The target is a BlaI/MecI/CopY family transcriptional regulator from Verrucomicrobiae.

Target sequence: MAGKPASSLTDNEWFLMNIVWELKRCAARDACKLAEERHGWAASTTKTYLSRLVEKGRLKATRIGNSFLYEPKSSLGASLREAADQLLEKMPGAFGGPLLAYMIGKTPLGADDVAALRKVLEEAEDDPDDGGGRP

Starting minibinder sequence: SEFDSLSEEETRELIELLEIQLDFAESVKERYAGDPDIRRAAINFIYALQAAISQLKDRLEELEAQ

The two are predicted to dock like this:
Amino acid sequence: MAGKPASSLTDNEWFLMNIVWELKRCAARDACKLAEERHGWAASTTKTYLSRLVEKGRLKATRIGNSFLYEPKSSLGASLREAADQLLEKMPGAFGGPLLAYMIGKTPLGADDVAALRKVLEEAEDDPDDGGGRP
Amino acid sequence: SEFDSLSEEETRELIELLEIQLDFAESVKERYAGDPDIRRAAINFIYALQAAISQLKDRLEELEAQ
């Protein structure tokens, strides 16, 4: 059964996923460097979370010689949508605005989505004189 | 990549839209600072947005170099 979503990520797992997404494909030492710079993590902590993200199916680890390369297993758009879903699920009512609701309904984000998101934002700020004369 | 179909202009527009969403997510984090579950979800969304924006900015630089 391919393609099933992985289990929910903890806050620290999200932090590390962000680093790997930013690097696109990285050795543990690269992730460790950024995690230490941004969050003060020891290298052993970062390596533990890399391992856990592989176990959760969120990262793919490929052995190259005597080290591992890590890369995201799901698309960044899918991960963005998942994080938006988790936020909307916890917020009271139907809060989230048109941009958040639109992003949840889409994966992947392509050219048509950019135009639609722009229109959603413009309609939230639209001028009342839009009465039928527009080309 | 999933962004490969975007033109230079579309990539720039998506970055702008995601930056607006990032500002919104930051405001949610601050507004709901007293609710750990909402704050945590907002932080996670902020991280995902920052990663997407960073990748799109890298792509924009590649497109501008063409």
């Amino acid at each position: 059964m391919a393609g099933k979503p992985a289990s929910s990520l903890t806050d620290n797992e999200w932090f590390l996923m962000n680093i790997v997404w930013e690097l696109k494909r990285c050795a543990a030492r690269d992730a460790c460097k950024l995690a230490e710079e941004r969050h003060g993590w020891a290298a052993s902590t970062t390596k533990t979370y890399l391992s856990r993200l592989v176990e959760k199916g969120r990262l793919k680890a490929t052995r190259i010689g005597n080290s591992f390369l890590y890369e995201p297993k799901s698309s960044l758009g899918a991960s963005l949508r998942e994080a938006a879903d988790q936020l909307l699920e916890k917020m009271p009512g139907a809060f989230g605005g048109p941009l958040l609701a639109y992003m949840i309904g889409k994966t992947p984000l392509g050219a048509d989505d950019v135009a639609a998101l722009r229109k959603v934002l413009e309609e939230a700020e639209d001028d009342p004189d839009d009465g039928g004369g527009r080309p | 990549s999933e962004f490969d179909s975007l033109s230079e202009e579309e990539t720039r527009e998506l970055i702008e839209l995601l930056e607006i969403q990032l500002d919104f997510a930051e405001s949610v984090k601050e507004r709901y600072a007293g609710d750990p579950d909402i704050r945590r979800a907002a932080i996670n969304f902020i991280y995902a947005l920052q990663a997407a924006i960073s990748q799109l900015k890298d792509r924009l630089e590649e497109l501008e170099a063409q």

All structures and binding outcomes described here are computed predictions, not experimental measurements.

The first variant is E13R+A48L. In the starting binder, Glu13 on helix 1 touches target Val114, and Ala48 on helix 2 touches target Leu80. The prediction is that this is probably a better binder, and it becomes the parent sequence, on which further changes are made. Leu48 reaches target Trp14, Trp21, Leu76, Ser79 and Leu80, whereas Arg13 has no stable partner. The pose shifts, and binder Leu6 and Leu14 lose their earlier contacts. Leucine plausibly fills a largely hydrophobic pocket, although the two changes are not tested separately.

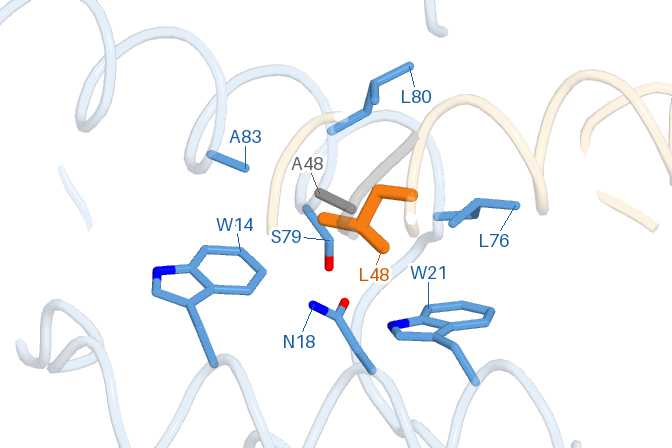
A48L beside target Trp14, Trp21, Leu76 and Leu80, with the old side chain gray, the new one orange and target residues blue. Dashes in these pictures mark polar contacts in a single prediction; the text counts only contacts that most of the models share.

L6V+V28M alters binder Leu6, a loop residue now without a lasting contact, and Val28 on helix 1, which rests against target Met91. This variant should bind far less avidly than the parent sequence, according to the prediction, and is dropped. It cannot be placed reliably on the target, so no contacts are available to explain the loss.

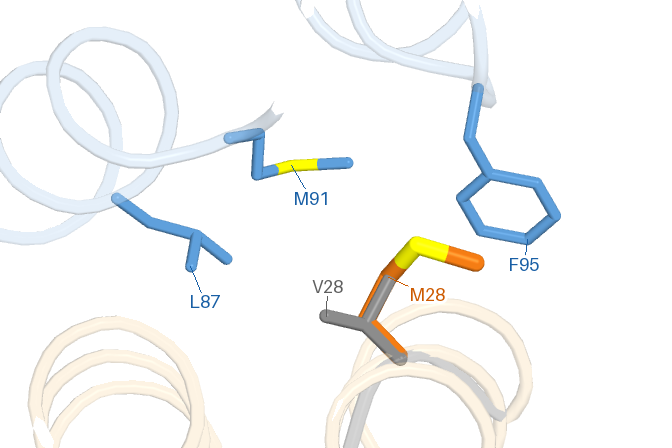
V28M laid onto the parent's pose, near target Leu87, Met91 and Phe95.

R13F+Y32M replaces two helix 1 residues: Arg13, which has no stable partner, and Tyr32, which touches target Pro92 and Phe95. Introduced into the parent sequence, the pair produces a large predicted loss in binding and is discarded. No dependable pose emerges. Removing the ring at position 32 or exposing one at position 13 could be responsible, but both ideas are conjecture.

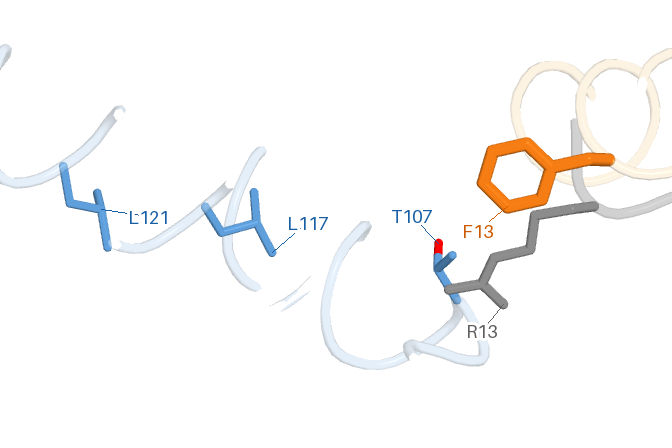
R13F with target Thr107, Leu117 and Leu121.

In L14Y+L17T, helix 1 gives up Leu14, which contacts target Thr107, and Leu17, which grazes target Lys106 and Thr107. Computation marks this as a probable improvement, and both changes enter the parent sequence. Tyr14 only brushes target Gly77 and Leu80, and Thr17 target Thr107 and Leu109. Elsewhere, binder Ile20 gains contact with target Met103, and binder Val28 with target Leu87, so the benefit may come indirectly from how the helix settles.

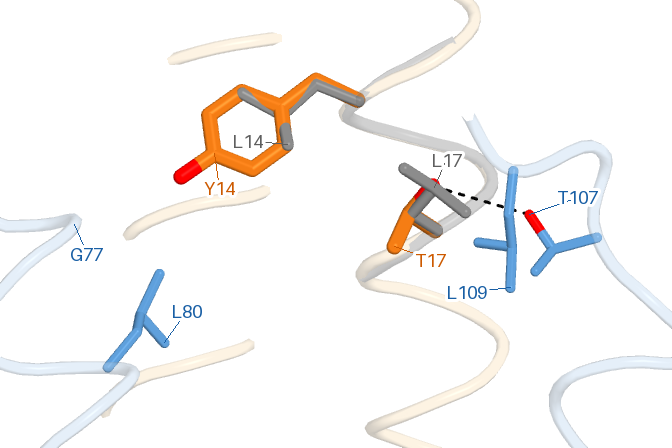
L14Y+L17T near target Gly77, Leu80, Thr107 and Leu109, with the old binder laid onto the new pose.

N44Y+Y47I lies on helix 2. Binder Asn44 touches target Trp14 and hydrogen-bonds through its backbone to target Asn18, which binder Tyr47 also contacts. The variant is expected to bind far less avidly than the parent sequence and is not kept. It adopts a different pose, with Tyr44 against target Arg81, Ala84, Leu117, Val120 and Leu121 and hydrogen-bonded to Asp85, and Ile47 against target Met103 and Ile104. These contacts probably signal disruption of the original fit.

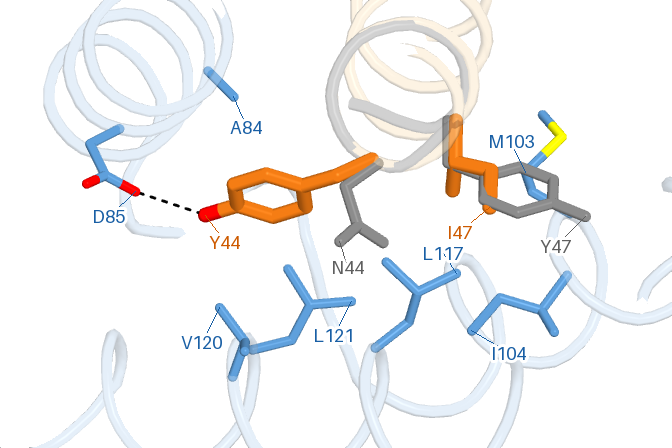
N44Y+Y47I near target Asp85, Met103, Ile104 and Leu117, with the old binder laid onto the new pose.

I20L+L48H changes binder Ile20, which touches target Met103, and Leu48, the occupant of the tryptophan-lined pocket. Together they produce a large loss in modelled binding, and the parent sequence stands. Leu20 keeps target Met103 and adds Val114, Leu117, Arg118 and Leu121. His48 stays in the pocket but trades target Leu76 for Ala83, while binder Asp37 loses its salt bridge to target Lys90. Burying a polar imidazole may cost more than the added contacts return.

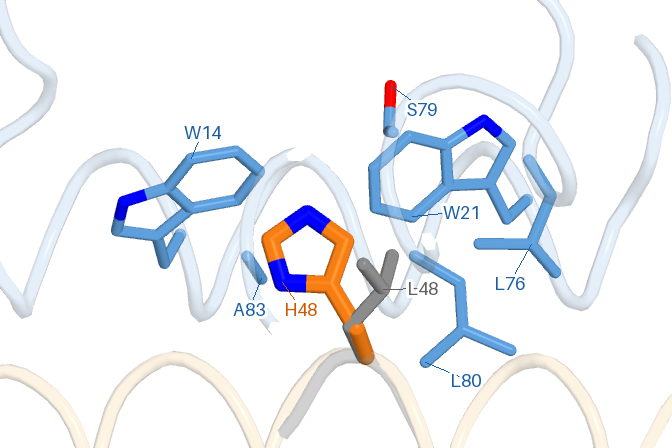
L48H among target Trp14, Trp21, Ser79 and Leu80, with the old binder laid onto the new pose.

S27D+R31K affects helix 1, where Ser27 makes no persistent contact and Arg31 lies against target Phe95. The predicted effect is probably neutral, and the parent sequence is retained. Lys31 hydrogen-bonds to the backbone of target Ala124, but Asp27 approaches the similarly charged target Glu125, and binder Ile20 leaves target Met103. These effects may roughly cancel.

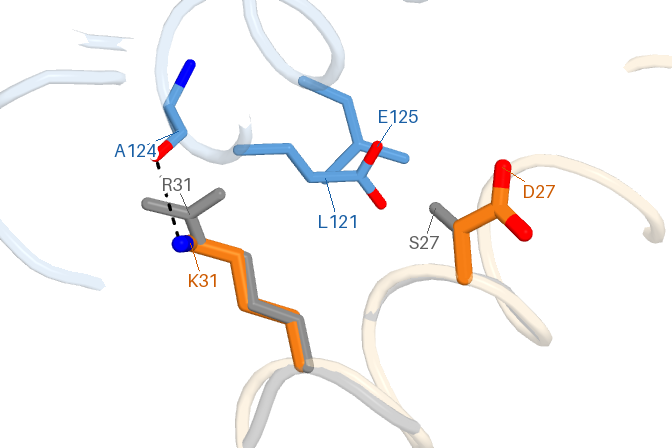
S27D+R31K near target Leu121, Ala124 and Glu125, with the old binder laid onto the new pose.

I43K+L48N replaces binder Ile43, which has no regular partner, and the pocket residue Leu48. The variant is predicted to bind much less avidly than the parent sequence and is set aside. Lys43 remains unengaged. Asn48 touches target Trp14, Leu80 and Ala83 and hydrogen-bonds to Ser79, but no longer reaches Trp21 or Leu76. The hydrogen bond seems a poor exchange for nonpolar packing.

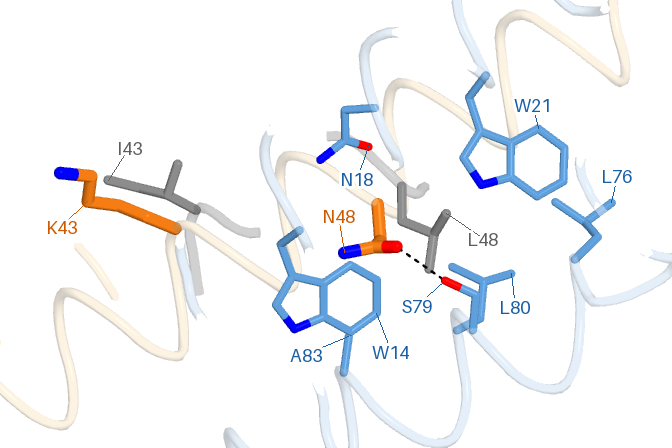
I43K+L48N with target Trp14, Trp21, Ser79 and Leu80.

E2L+A42V alters binder Glu2, a loop residue that touches target Ser75 and Leu76 and hydrogen-bonds to the backbone of Leu76 and Gly77, and binder Ala42, which touches target Leu87. The pair produces a large computed loss in binding and is dropped. Val42 keeps the Leu87 contact, but Leu2 disengages. Glutamate probably caps the start of a target helix, which leucine cannot do.

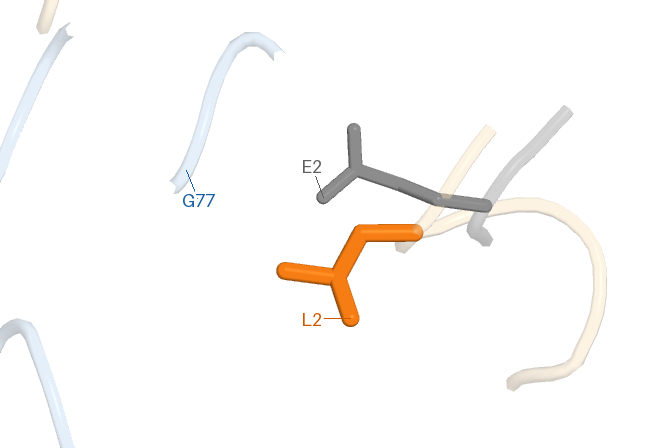
E2L near target Gly77, with the old binder laid onto the new pose.

Y47D+A51I changes helix 2 at Tyr47, which contacts target Asn18, and Ala51, which contacts target Trp21. The modelled result is probably a better binder, and it becomes the parent sequence. Ile51 spans target Asn18, Trp21 and Glu22, while Asp47 only skims Asn18, which binder Leu48 now also reaches. The larger aliphatic side chain at position 51 is a likely source of the gain, though a contribution from Asp47 cannot be excluded.

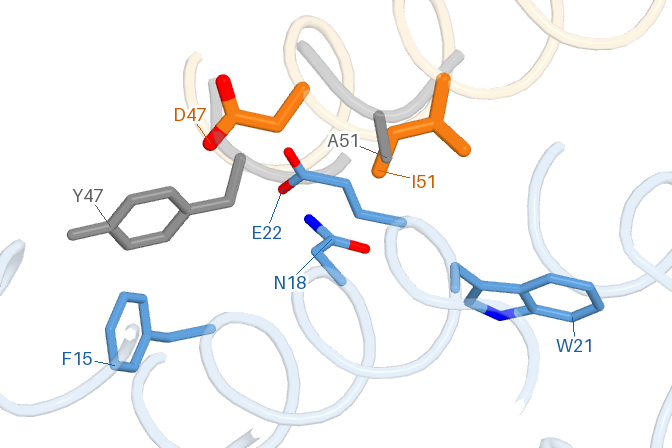
Y47D+A51I with target Phe15, Asn18, Trp21 and Glu22.

E2Y+I20R replaces binder Glu2, with its hydrogen bonds to the target backbone, and Ile20, now only lightly touching target Leu109. The variant is expected to bind less avidly than the parent sequence and is not adopted. In a shifted pose, Tyr2 lies against target Trp21 and Ser75, and Arg20 grazes target Asp130. Aromatic contact apparently does not make up for the lost hydrogen bonds.

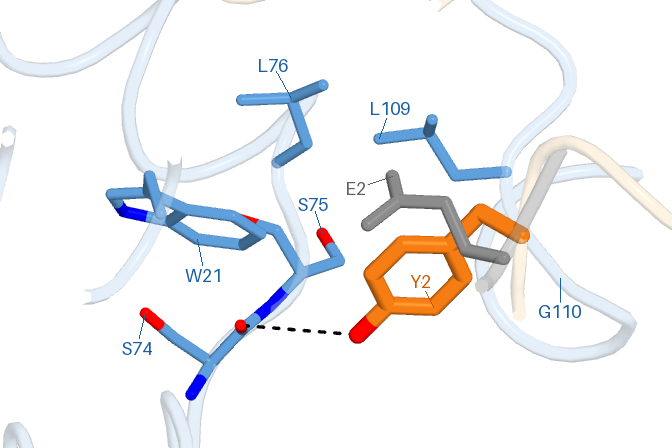
E2Y near target Trp21, Ser75 and Leu76, with the old binder laid onto the new pose.

Q21H+P36S changes binder Gln21 on helix 1, which touches target Met103, and Pro36 on helix 2, which has no lasting contact. The pair produces a predicted loss in binding and is discarded. His21 keeps target Met103 and adds Leu117, and Ser36 stays free. Binder Phe24 gains target Leu121, while binder Leu48 loses target Asn18. These contacts do not clearly explain the decline.

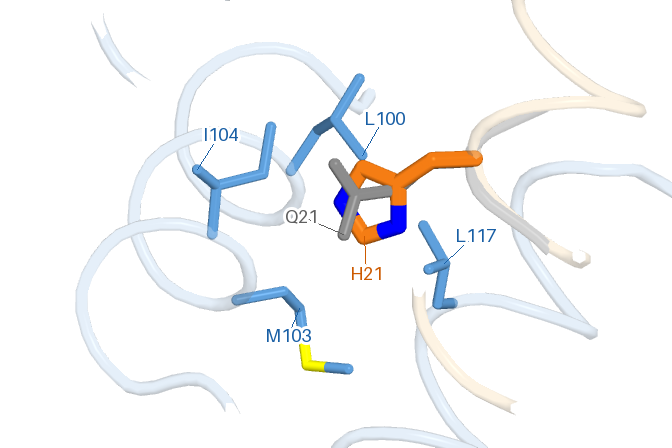
Q21H near target Leu100, Met103 and Leu117, with the old binder laid onto the new pose.

Q21H+L48A combines the same change beside target Met103 with a return to alanine in the pocket that binder Leu48 fills. The prediction points to a far worse binder, and the parent sequence stays. His21 again touches target Met103 and Leu117, but Ala48 scarcely reaches target Asn18, Leu76 and Leu80, and the pose shifts. Since Q21H+P36S fares less badly, emptying the pocket probably accounts for the additional loss.

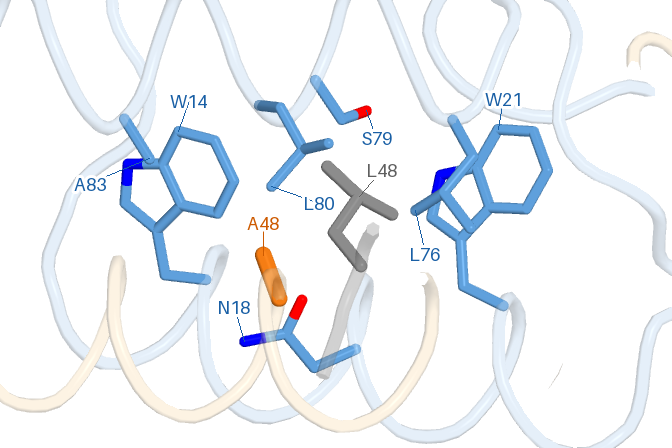
L48A among target Trp14, Asn18, Trp21, Leu76 and Leu80.

Q21V+R40K alters binder Gln21, against target Met103, and Arg40 on helix 2, which forms a salt bridge with target Asp11. By computation, the variant should bind about as avidly as the parent sequence, which is kept. Val21 contacts target Ile104, and Lys40 only brushes Asp11. New contacts from binder Glu10 and Arg13 to the target's Pro108 to Gly110 stretch may compensate, or the salt bridge may contribute little.

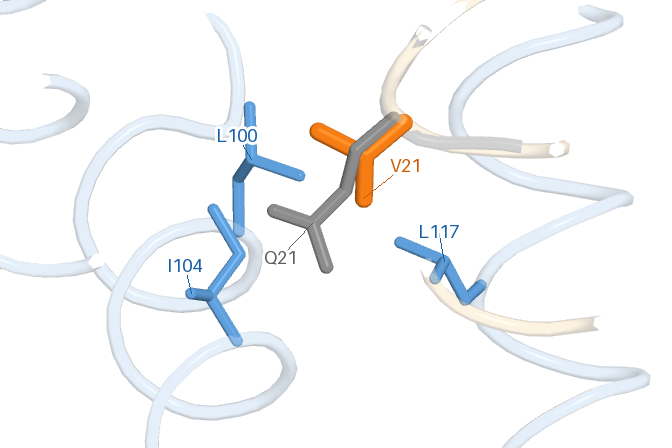
Q21V near target Leu100, Ile104 and Leu117, with the old binder laid onto the new pose.

I20L+A52W replaces binder Ile20, which grazes target Leu109, and Ala52 on helix 2, which sits against target Leu76. The changes produce a large loss in predicted binding and are dropped. Leu20 meets target Val114, Arg118 and Leu121, and Trp52 touches target Leu76, Gly77 and Leu80, hydrogen-bonding to the Leu76 backbone. However, binder Glu2 loses target Ser75, binder Leu18 loses target Leu80, and binder Asn44 loses its hydrogen bond. The bulky indole may displace established interactions.

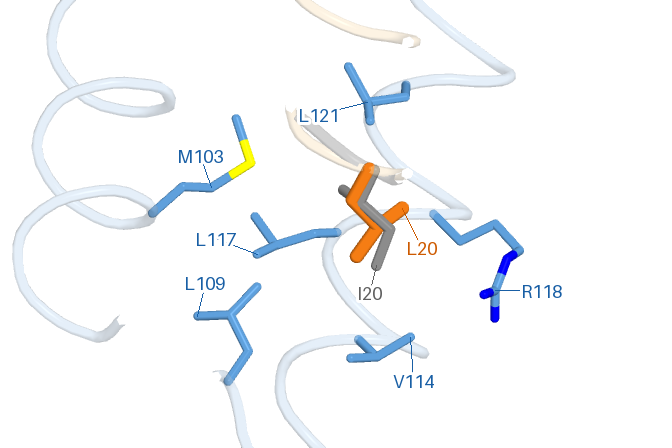
I20L near target Val114, Arg118 and Leu121, with the old binder laid onto the new pose.

E16D+L48V shortens binder Glu16, a helix 1 residue without a stable partner, and the pocket-filling Leu48. The computed result is probably a worse binder, and it is not retained. Asp16 touches target Val114. Val48 keeps target Trp14, Ser79 and Leu80 but loses Asn18, Trp21 and Leu76, suggesting that the pocket needs reach as well as hydrophobicity.

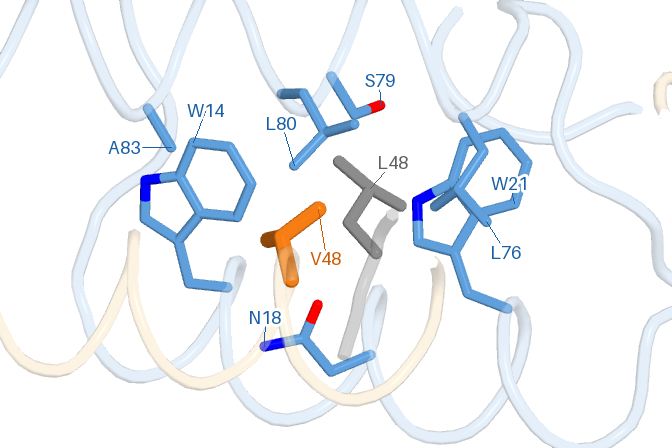
L48V among target Trp14, Trp21, Leu76 and Leu80.

L18S+I51R changes binder Leu18 on helix 1, which touches target Leu80, and binder Ile51, which covers target Asn18, Trp21 and Glu22. The variant is expected to bind far less avidly than the parent sequence and is discarded. Ser18 disengages, and Arg51 keeps only Trp21, forming no salt bridge with Glu22. The pose shifts, and binder Asn44 and Gln55 lose their hydrogen bonds to the target. Weakened nonpolar packing on both helices is a plausible cause.

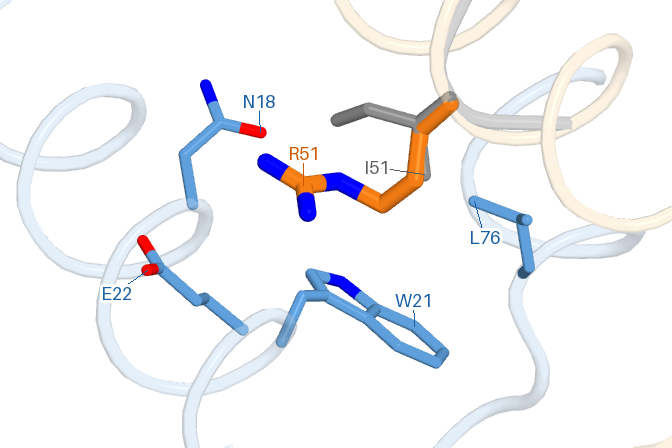
I51R near target Asn18, Trp21 and Glu22, with the old binder laid onto the new pose.

The best design overall carries E13R+L14Y+L17T+Y47D+A48L+A51I. It is predicted to bind far better than the starting minibinder, and its interface is modelled with confidence.

Final sequence: SEFDSLSEEETRRYIETLEIQLDFAESVKERYAGDPDIRRAAINFIDLLQIAISQLKDRLEELEAQ

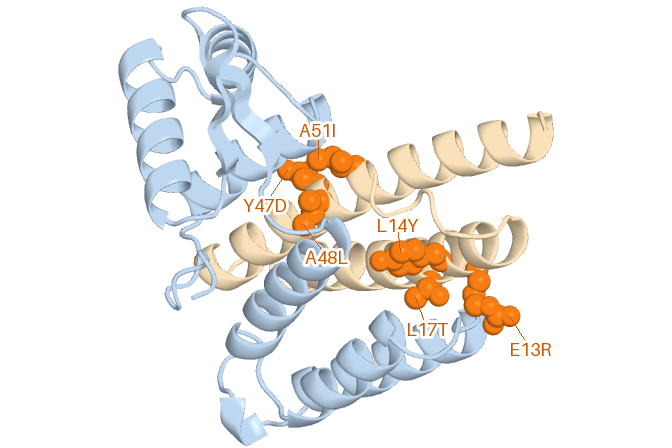
The final complex, with the target pale blue, the binder pale orange and side chains that differ from the start as orange spheres.

The predictions favor a binder whose helix 2 presents well-sized nonpolar side chains to target Trp14, Trp21, Leu76 and Leu80. Because changes come in pairs, preferences at single positions are inferences. The best supported is leucine at binder position 48, where variants with alanine, valine, histidine or asparagine all fare worse. Isoleucine appears to suit position 51, a small residue position 52, and glutamate position 2, where it hydrogen-bonds to the target backbone.

Around this core, binder Leu18, Phe45 and Leu49 cover target Leu80, while binder Asn44 and Gln55 supply hydrogen bonds. Binder Phe24, Val28 and Tyr32 extend the nonpolar surface over target Leu87, Met91, Pro92 and Met103. Positions 27, 31 and 40 seem to tolerate the changes tried. The predictions disfavor short or polar residues in the pocket, bulk at position 52, polar replacements for the binder's Leu18 and Ile51 together, and new contacts obtained at the expense of the existing fit.